Swapping side chains on a nanobody against a GFA family protein

Our target is a GFA family protein from Sphingomonadales, possibly just one domain of it: MTIARHAHCRCGQLTATCFGAPVRVSACHCRACQRRTGGPFSAQARFPIDKVTIAGAFRVWERVAESGRHAWYRWCGECGGTIAYTNEGLDGLIAIPIGAFADDANDVELHP

Here is our starting nanobody, numbered sequentially along the chain, as the target is: EVQLVESGGGVVQPGGSLRLSCAASGSISGIITKAWYRQAPGKQRELVALIPRSGDTYSADSVKGRFTISRVNAKDTVYLQMNSLRPEDTALYYCYMQRYLYTSFEQYWGQGTLVTVSS

Every structure and every change in binding we discuss is a computed prediction, with nothing measured in the lab.

We begin with D56E+T57I, and the predicted verdict on binding is favorable. In the binder's CDR2, Asp56 forms a salt bridge with the target's Lys51. The longer Glu56 keeps that bridge and also reaches the target's Thr2, touching it and making a hydrogen bond. Position 57 has no stable partner before or after. The extra reach may help, but the swaps come together, so we can't credit either alone. This design becomes our incumbent, the best so far and the one we build on.

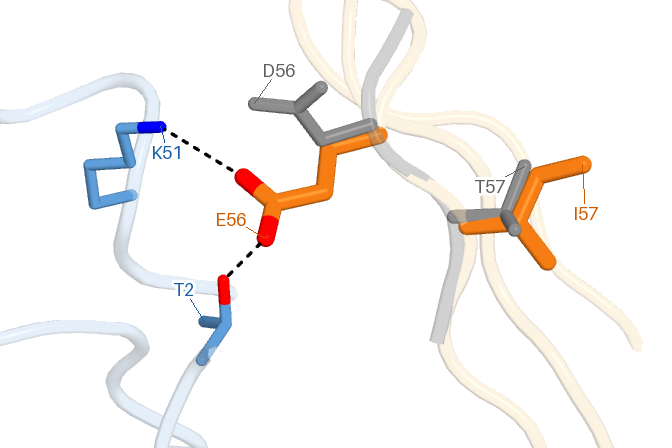
D56E+T57I beside the target's Thr2 and Lys51, with old side chains gray, new ones orange and target residues blue. The close-ups each come from a single predicted structure, whose polar contacts are dashed; the description keeps to bonds found in a majority of the models.

Next is Y58I+F105H, which on this prediction would make binding far weaker. Tyr58 in CDR2 lies against the target's Ala4, His6 and Phe19; isoleucine keeps Phe19 but trades the others for Thr2. Phe105 in CDR3 nestles among the target's Ile49, Ile54, Arg74 and Ile94, and the more polar histidine loses Ile94. The whole binder shifts too. Both sites plausibly prefer their original large rings, and we keep the incumbent.

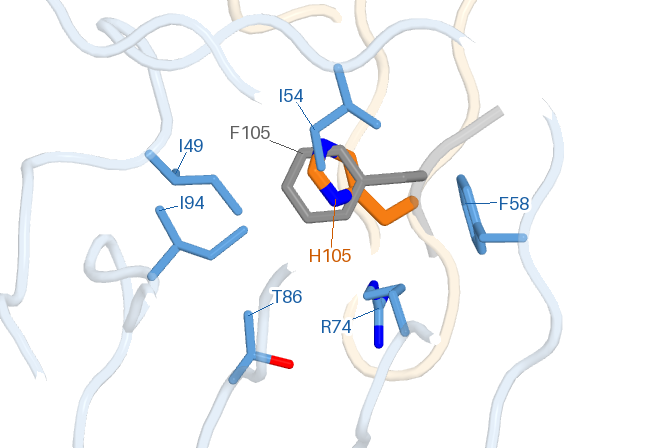
F105H among target residues including Ile49, Ile54, Arg74 and Ile94.

When T33S goes into the incumbent, predicted binding improves. This CDR1 swap removes only a methyl group, and serine, like threonine, touches and hydrogen-bonds to the target's Thr53. The differences lie elsewhere: the binder's Leu50 now meets the target's Thr17, and its Pro52 and Glu56 meet Phe19, while framework Gln44 loses a hydrogen bond to the target's Cys11 backbone. Perhaps the smaller residue lets CDR2 settle closer. We carry Ser33 forward.

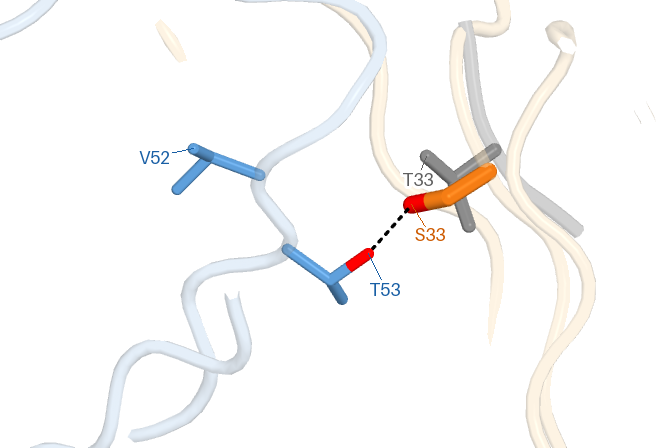
T33S next to the target's Val52 and Thr53.

The Y58H+Q98T design is expected to lose a great deal of affinity. His58 still touches the target's His6 and Phe19, but no longer Ala4. In CDR3, Gln98 hydrogen-bonds to the backbone of the target's Val52 and Ile54, whereas the shorter threonine merely grazes Ile54. The binder's Phe105 also loses part of its packing. New backbone bonds from CDR2 to the target's Asp50 apparently can't compensate, so the incumbent stays.

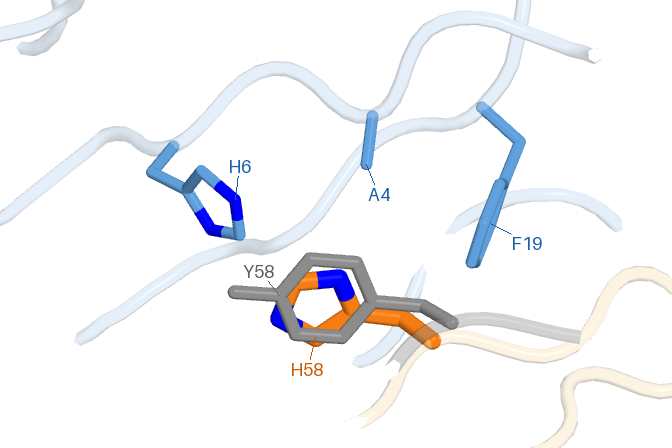
Y58H with the target's Ala4, His6 and Phe19.

S33F+P52K seems to diminish predicted affinity sharply. Phe33 spreads across the target from Asp50 to Thr53, but it has no hydroxyl to make serine's hydrogen bond. In CDR2, a proline resting on the target's Phe19 becomes a lysine close to the target's Lys51, positive beside positive. The binder's Ile32, Leu50 and Glu56 all give up contacts. Crowding and repulsion are both reasonable suspects, and we keep neither swap.

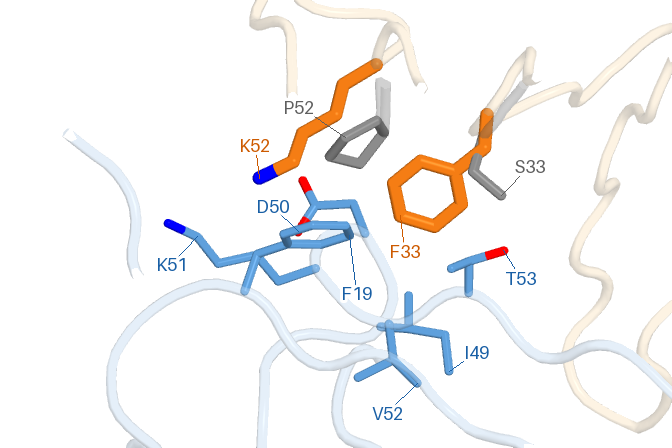
S33F+P52K with the target's Phe19 and the stretch from Ile49 to Thr53.

Looking at P52I+T103I, the computed verdict on binding is favorable. Ile52 keeps proline's contact with the target's Phe19 and adds Lys51, whose long hydrocarbon stem can suit a nonpolar neighbor. In CDR3, Ile103 does just what threonine does, leaning on the target's Trp72 and bonding to Arg74 through its own backbone. Elsewhere, the binder's Ile32 picks up the target's Asp50, and Gln44 regains Cys11 and touches Gly12. The contacts point toward position 52, though this pair alone can't settle it. Both swaps join the incumbent.

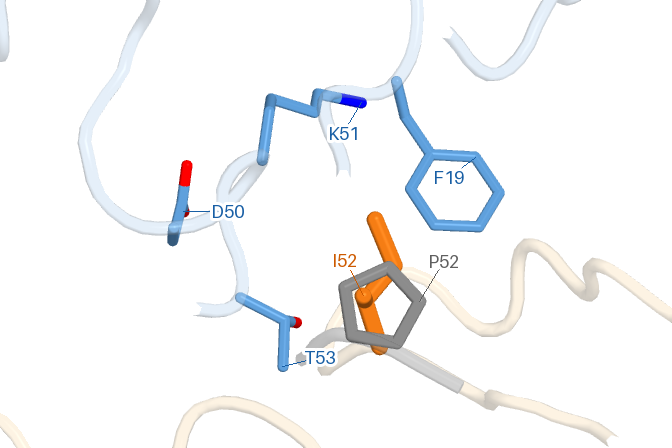
P52I with the target's Phe19, Asp50, Lys51 and Thr53.

By the prediction, E56D+Y100H would make binding little different. Asp56 holds on to the target's Thr2 and Phe19 and keeps the salt bridge with Lys51. In CDR3, His100 rests on the target's Ile49 as tyrosine does. Each new side chain appears able to do the old one's job, and with no clear gain we leave the incumbent alone.

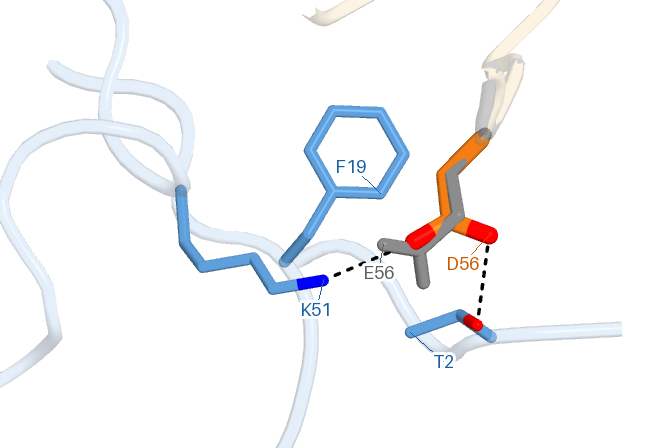
E56D beside the target's Thr2, Phe19 and Lys51.

When we introduce L50F+F105Y, modelled binding declines steeply. Leu50 in CDR2 covers the target's Thr17, Phe19 and Thr53; the bulkier phenylalanine leaves Thr17 for Lys51. Tyr105 gains a hydrogen bond to the target's Ile54 backbone and touches Phe58, but loses Arg74 and Ile94. The binder's Ser33 also comes away from Thr53. One or both sites may be too snug for extra atoms, and notice that a new hydrogen bond doesn't rescue the design. We set it aside.

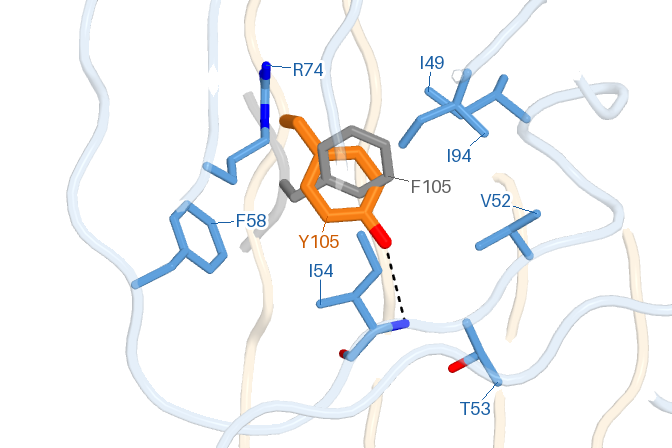
F105Y among target residues including Ile54, Phe58, Arg74 and Ile94.

The I57E+I103T design is expected to keep roughly the incumbent's affinity. Position 57 only brushes the target's Phe19, whether it is nonpolar or charged. Thr103 retains the contact with the target's Trp72 and the bond to Arg74, which makes sense for a bond that uses the binder's backbone. Neither isoleucine looks essential, although both remain in our unchanged incumbent.

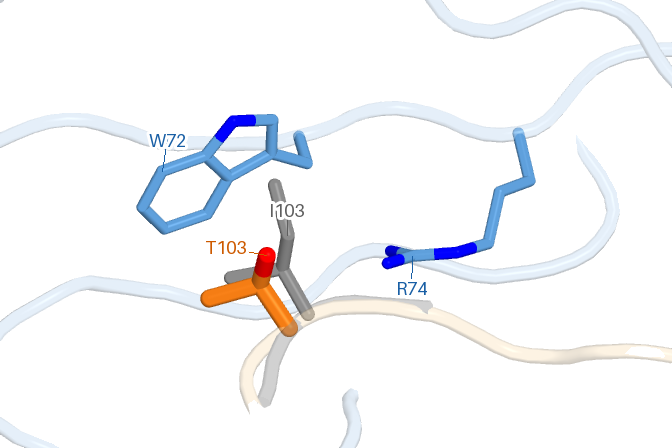
I103T with the target's Trp72 and Arg74.

I52S+Q98R appears to cut computed affinity severely. The binder can't be placed reliably on the target, so we have only the old contacts to reason from. Serine would remove most of the nonpolar surface that Ile52 offers the target's Phe19 and Lys51. Arginine would put a longer, charged group where Gln98 bonds to the target's backbone. Either could be costly, and we take neither forward.

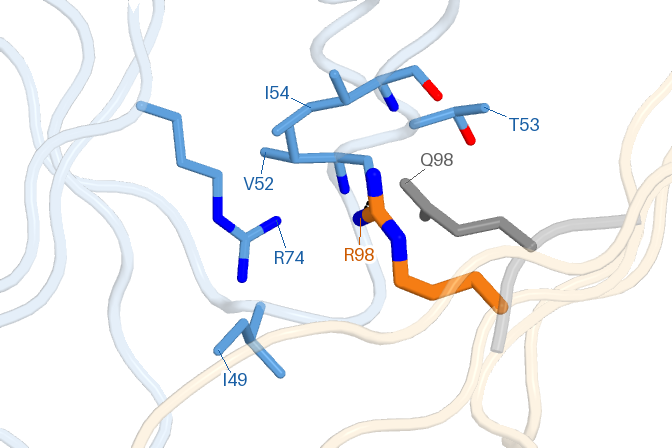
Q98R with target residues including Val52, Thr53, Ile54 and Arg74.

For Y100W+I103F, the predicted verdict on binding is neutral. Trp100 sits on the target's Ile49 just as tyrosine does, its larger ring finding no new partner. Phe103 gives up the target's Trp72 and the backbone bond to Arg74, and touches Asp91 instead. That this costs so little suggests this part of CDR3 bears little of the load. The incumbent stands.

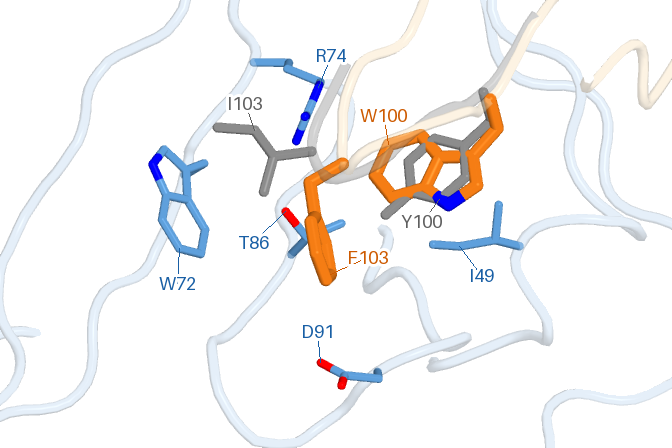
Y100W+I103F with target residues including Ile49, Trp72, Arg74 and Asp91.

On this prediction, I52K+Q107I would make binding much weaker. No trustworthy arrangement of the complex emerges. Lysine at 52 could again bring a positive charge near the target's Lys51. In CDR3, Gln107 touches the target's Ala55 and hydrogen-bonds to the Gly56 backbone, a bond that isoleucine's side chain cannot make. Lys52 has now appeared in two poor designs, but always with a companion, so the blame stays uncertain. We stay with the incumbent.

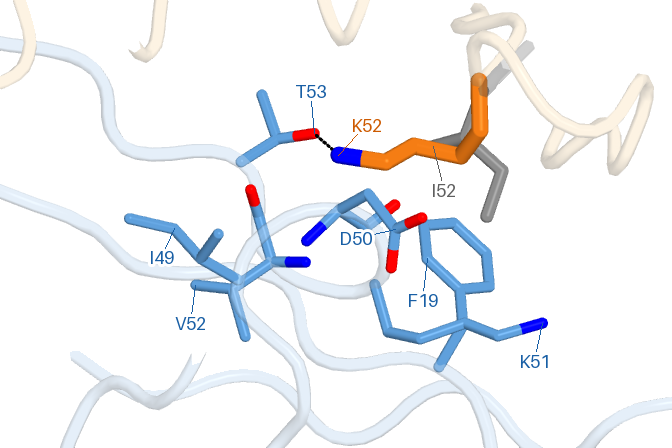
I52K with target residues including Phe19, Asp50 and Lys51.

When I103T alone enters the incumbent, predicted binding holds steady. The contact with the target's Trp72 and the backbone bond to Arg74 both persist. This also helps us read the earlier P52I+T103I pair: undoing the swap at 103 leaves the gain in place, so Ile52 is its likely source. The incumbent keeps Ile103.

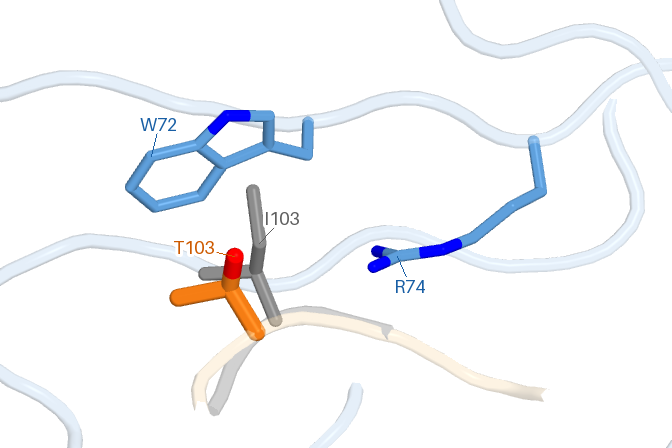
I103T next to Trp72 and Arg74 of the target.

The E56D design is expected to bind about as well as the incumbent. The shorter aspartate loses the hydrogen bond to the target's Thr2, yet still touches Thr2 and Phe19 and bridges to Lys51. So that hydrogen bond seems dispensable here, and the contacts don't really explain our early gain from D56E+T57I. We continue with Glu56.

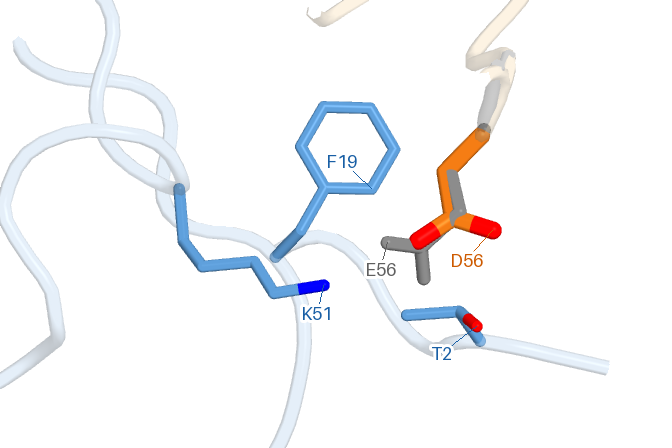
E56D with Thr2, Phe19 and Lys51 of the target.

Q98E+Y100I seems to reduce modelled affinity drastically, and it leaves us no dependable structure. Glutamate is nearly glutamine's shape, but it lacks the amide that can donate hydrogen bonds to the target's backbone at Val52 and Ile54, and it would bring a negative charge near carbonyl oxygens. Position 100, beside the target's Ile49, has tolerated other residues, so suspicion falls mainly on Glu98, although Ile100 is untested alone. We drop both.

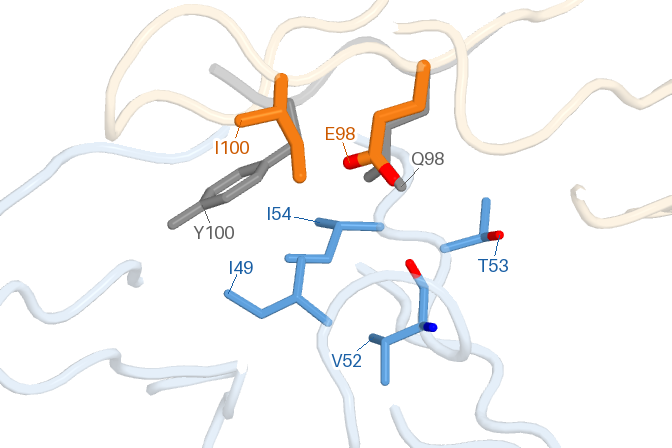
Q98E+Y100I laid onto the incumbent's pose, with the target's Ile49, Val52, Thr53 and Ile54.

Turning to I32F+L50R, the computed verdict on binding is strongly unfavorable. Again the binder's placement is too uncertain to read. In the incumbent, Ile32 of CDR1 lies against the target's Ile49 and Asp50, and Leu50 against Thr17, Phe19 and Thr53. A rigid ring might crowd the first site, while arginine might bury a charge without a partner in the second. The incumbent is unchanged.

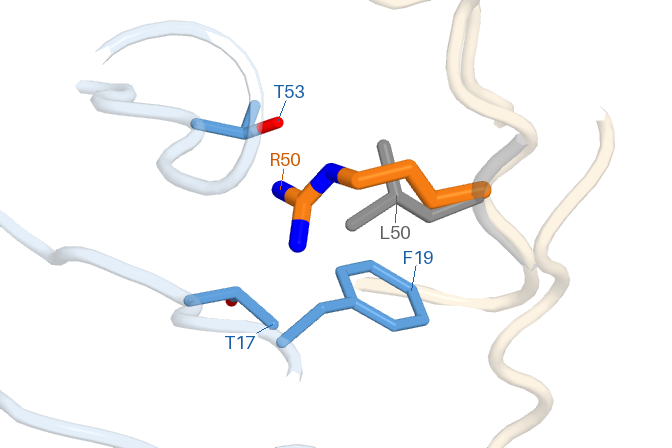
L50R laid onto the incumbent's pose, with the target's Thr17, Phe19 and Thr53.

As predicted here, E56D+Y100K would leave binding about the same. Asp56 keeps glutamate's contacts with the target's Thr2, Phe19 and Lys51. Lys100 still touches the target's Ile49, presumably using its hydrocarbon stem while the charge stays in water. An aromatic ring therefore looks optional at 100, but we have no gain to carry forward.

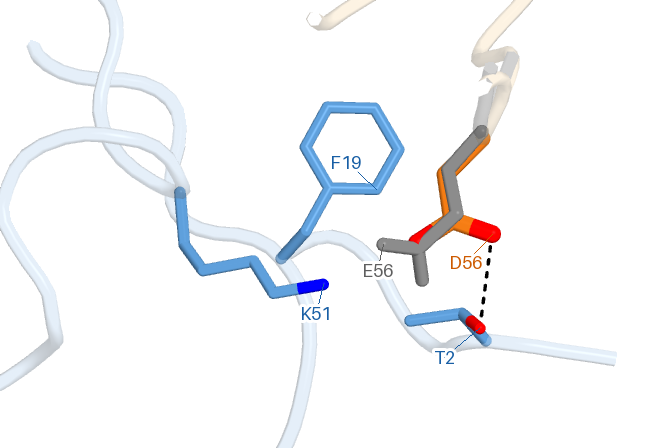
E56D alongside the target's Thr2, Phe19 and Lys51.

Our best design overall is thus T33S+P52I+D56E+T57I+T103I, predicted to bind far better than the start, with a confidently modelled interface. Here is its sequence: EVQLVESGGGVVQPGGSLRLSCAASGSISGIISKAWYRQAPGKQRELVALIIRSGEIYSADSVKGRFTISRVNAKDTVYLQMNSLRPEDTALYYCYMQRYLYISFEQYWGQGTLVTVSS

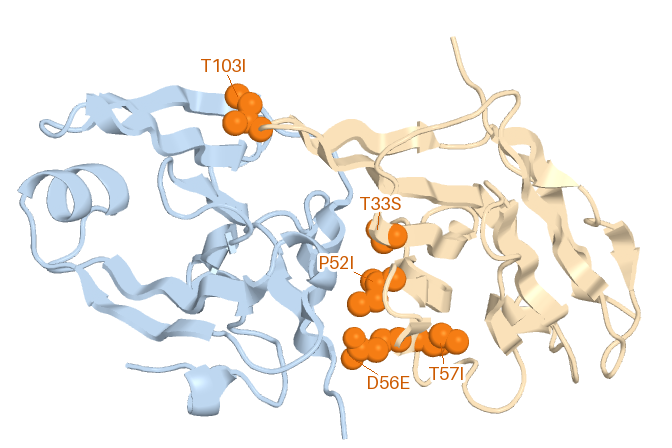
The whole final complex, with the target pale blue, the binder pale orange and the side chains that differ from the start as orange spheres.

So what does this target want? The predictions favor a binder that grips the target's backbone from Val52 to Gly56, using the side chains of Tyr96, Gln98 and Gln107 for hydrogen bonds. They favor nonpolar packing on either side: Phe105 among the target's Ile49, Ile54 and Ile94, and Leu50, Ile52 and Tyr58 around its Phe19. They also favor a small serine at binder position 33, facing the target's Thr53, and accept either acidic residue at 56, opposite Lys51. Binder positions 57, 100 and 103 tolerate quite different side chains.

Our warnings all come from paired swaps, so we hold them more loosely. The predictions favor leaving Gln98, Gln107, Tyr58 and Phe105 as they are, even when a replacement looks conservative. And they favor keeping bulky rings out of positions 32, 33 and 50, and positive charge out of 50 and 52, where medium-sized aliphatic side chains appear to suit this surface best.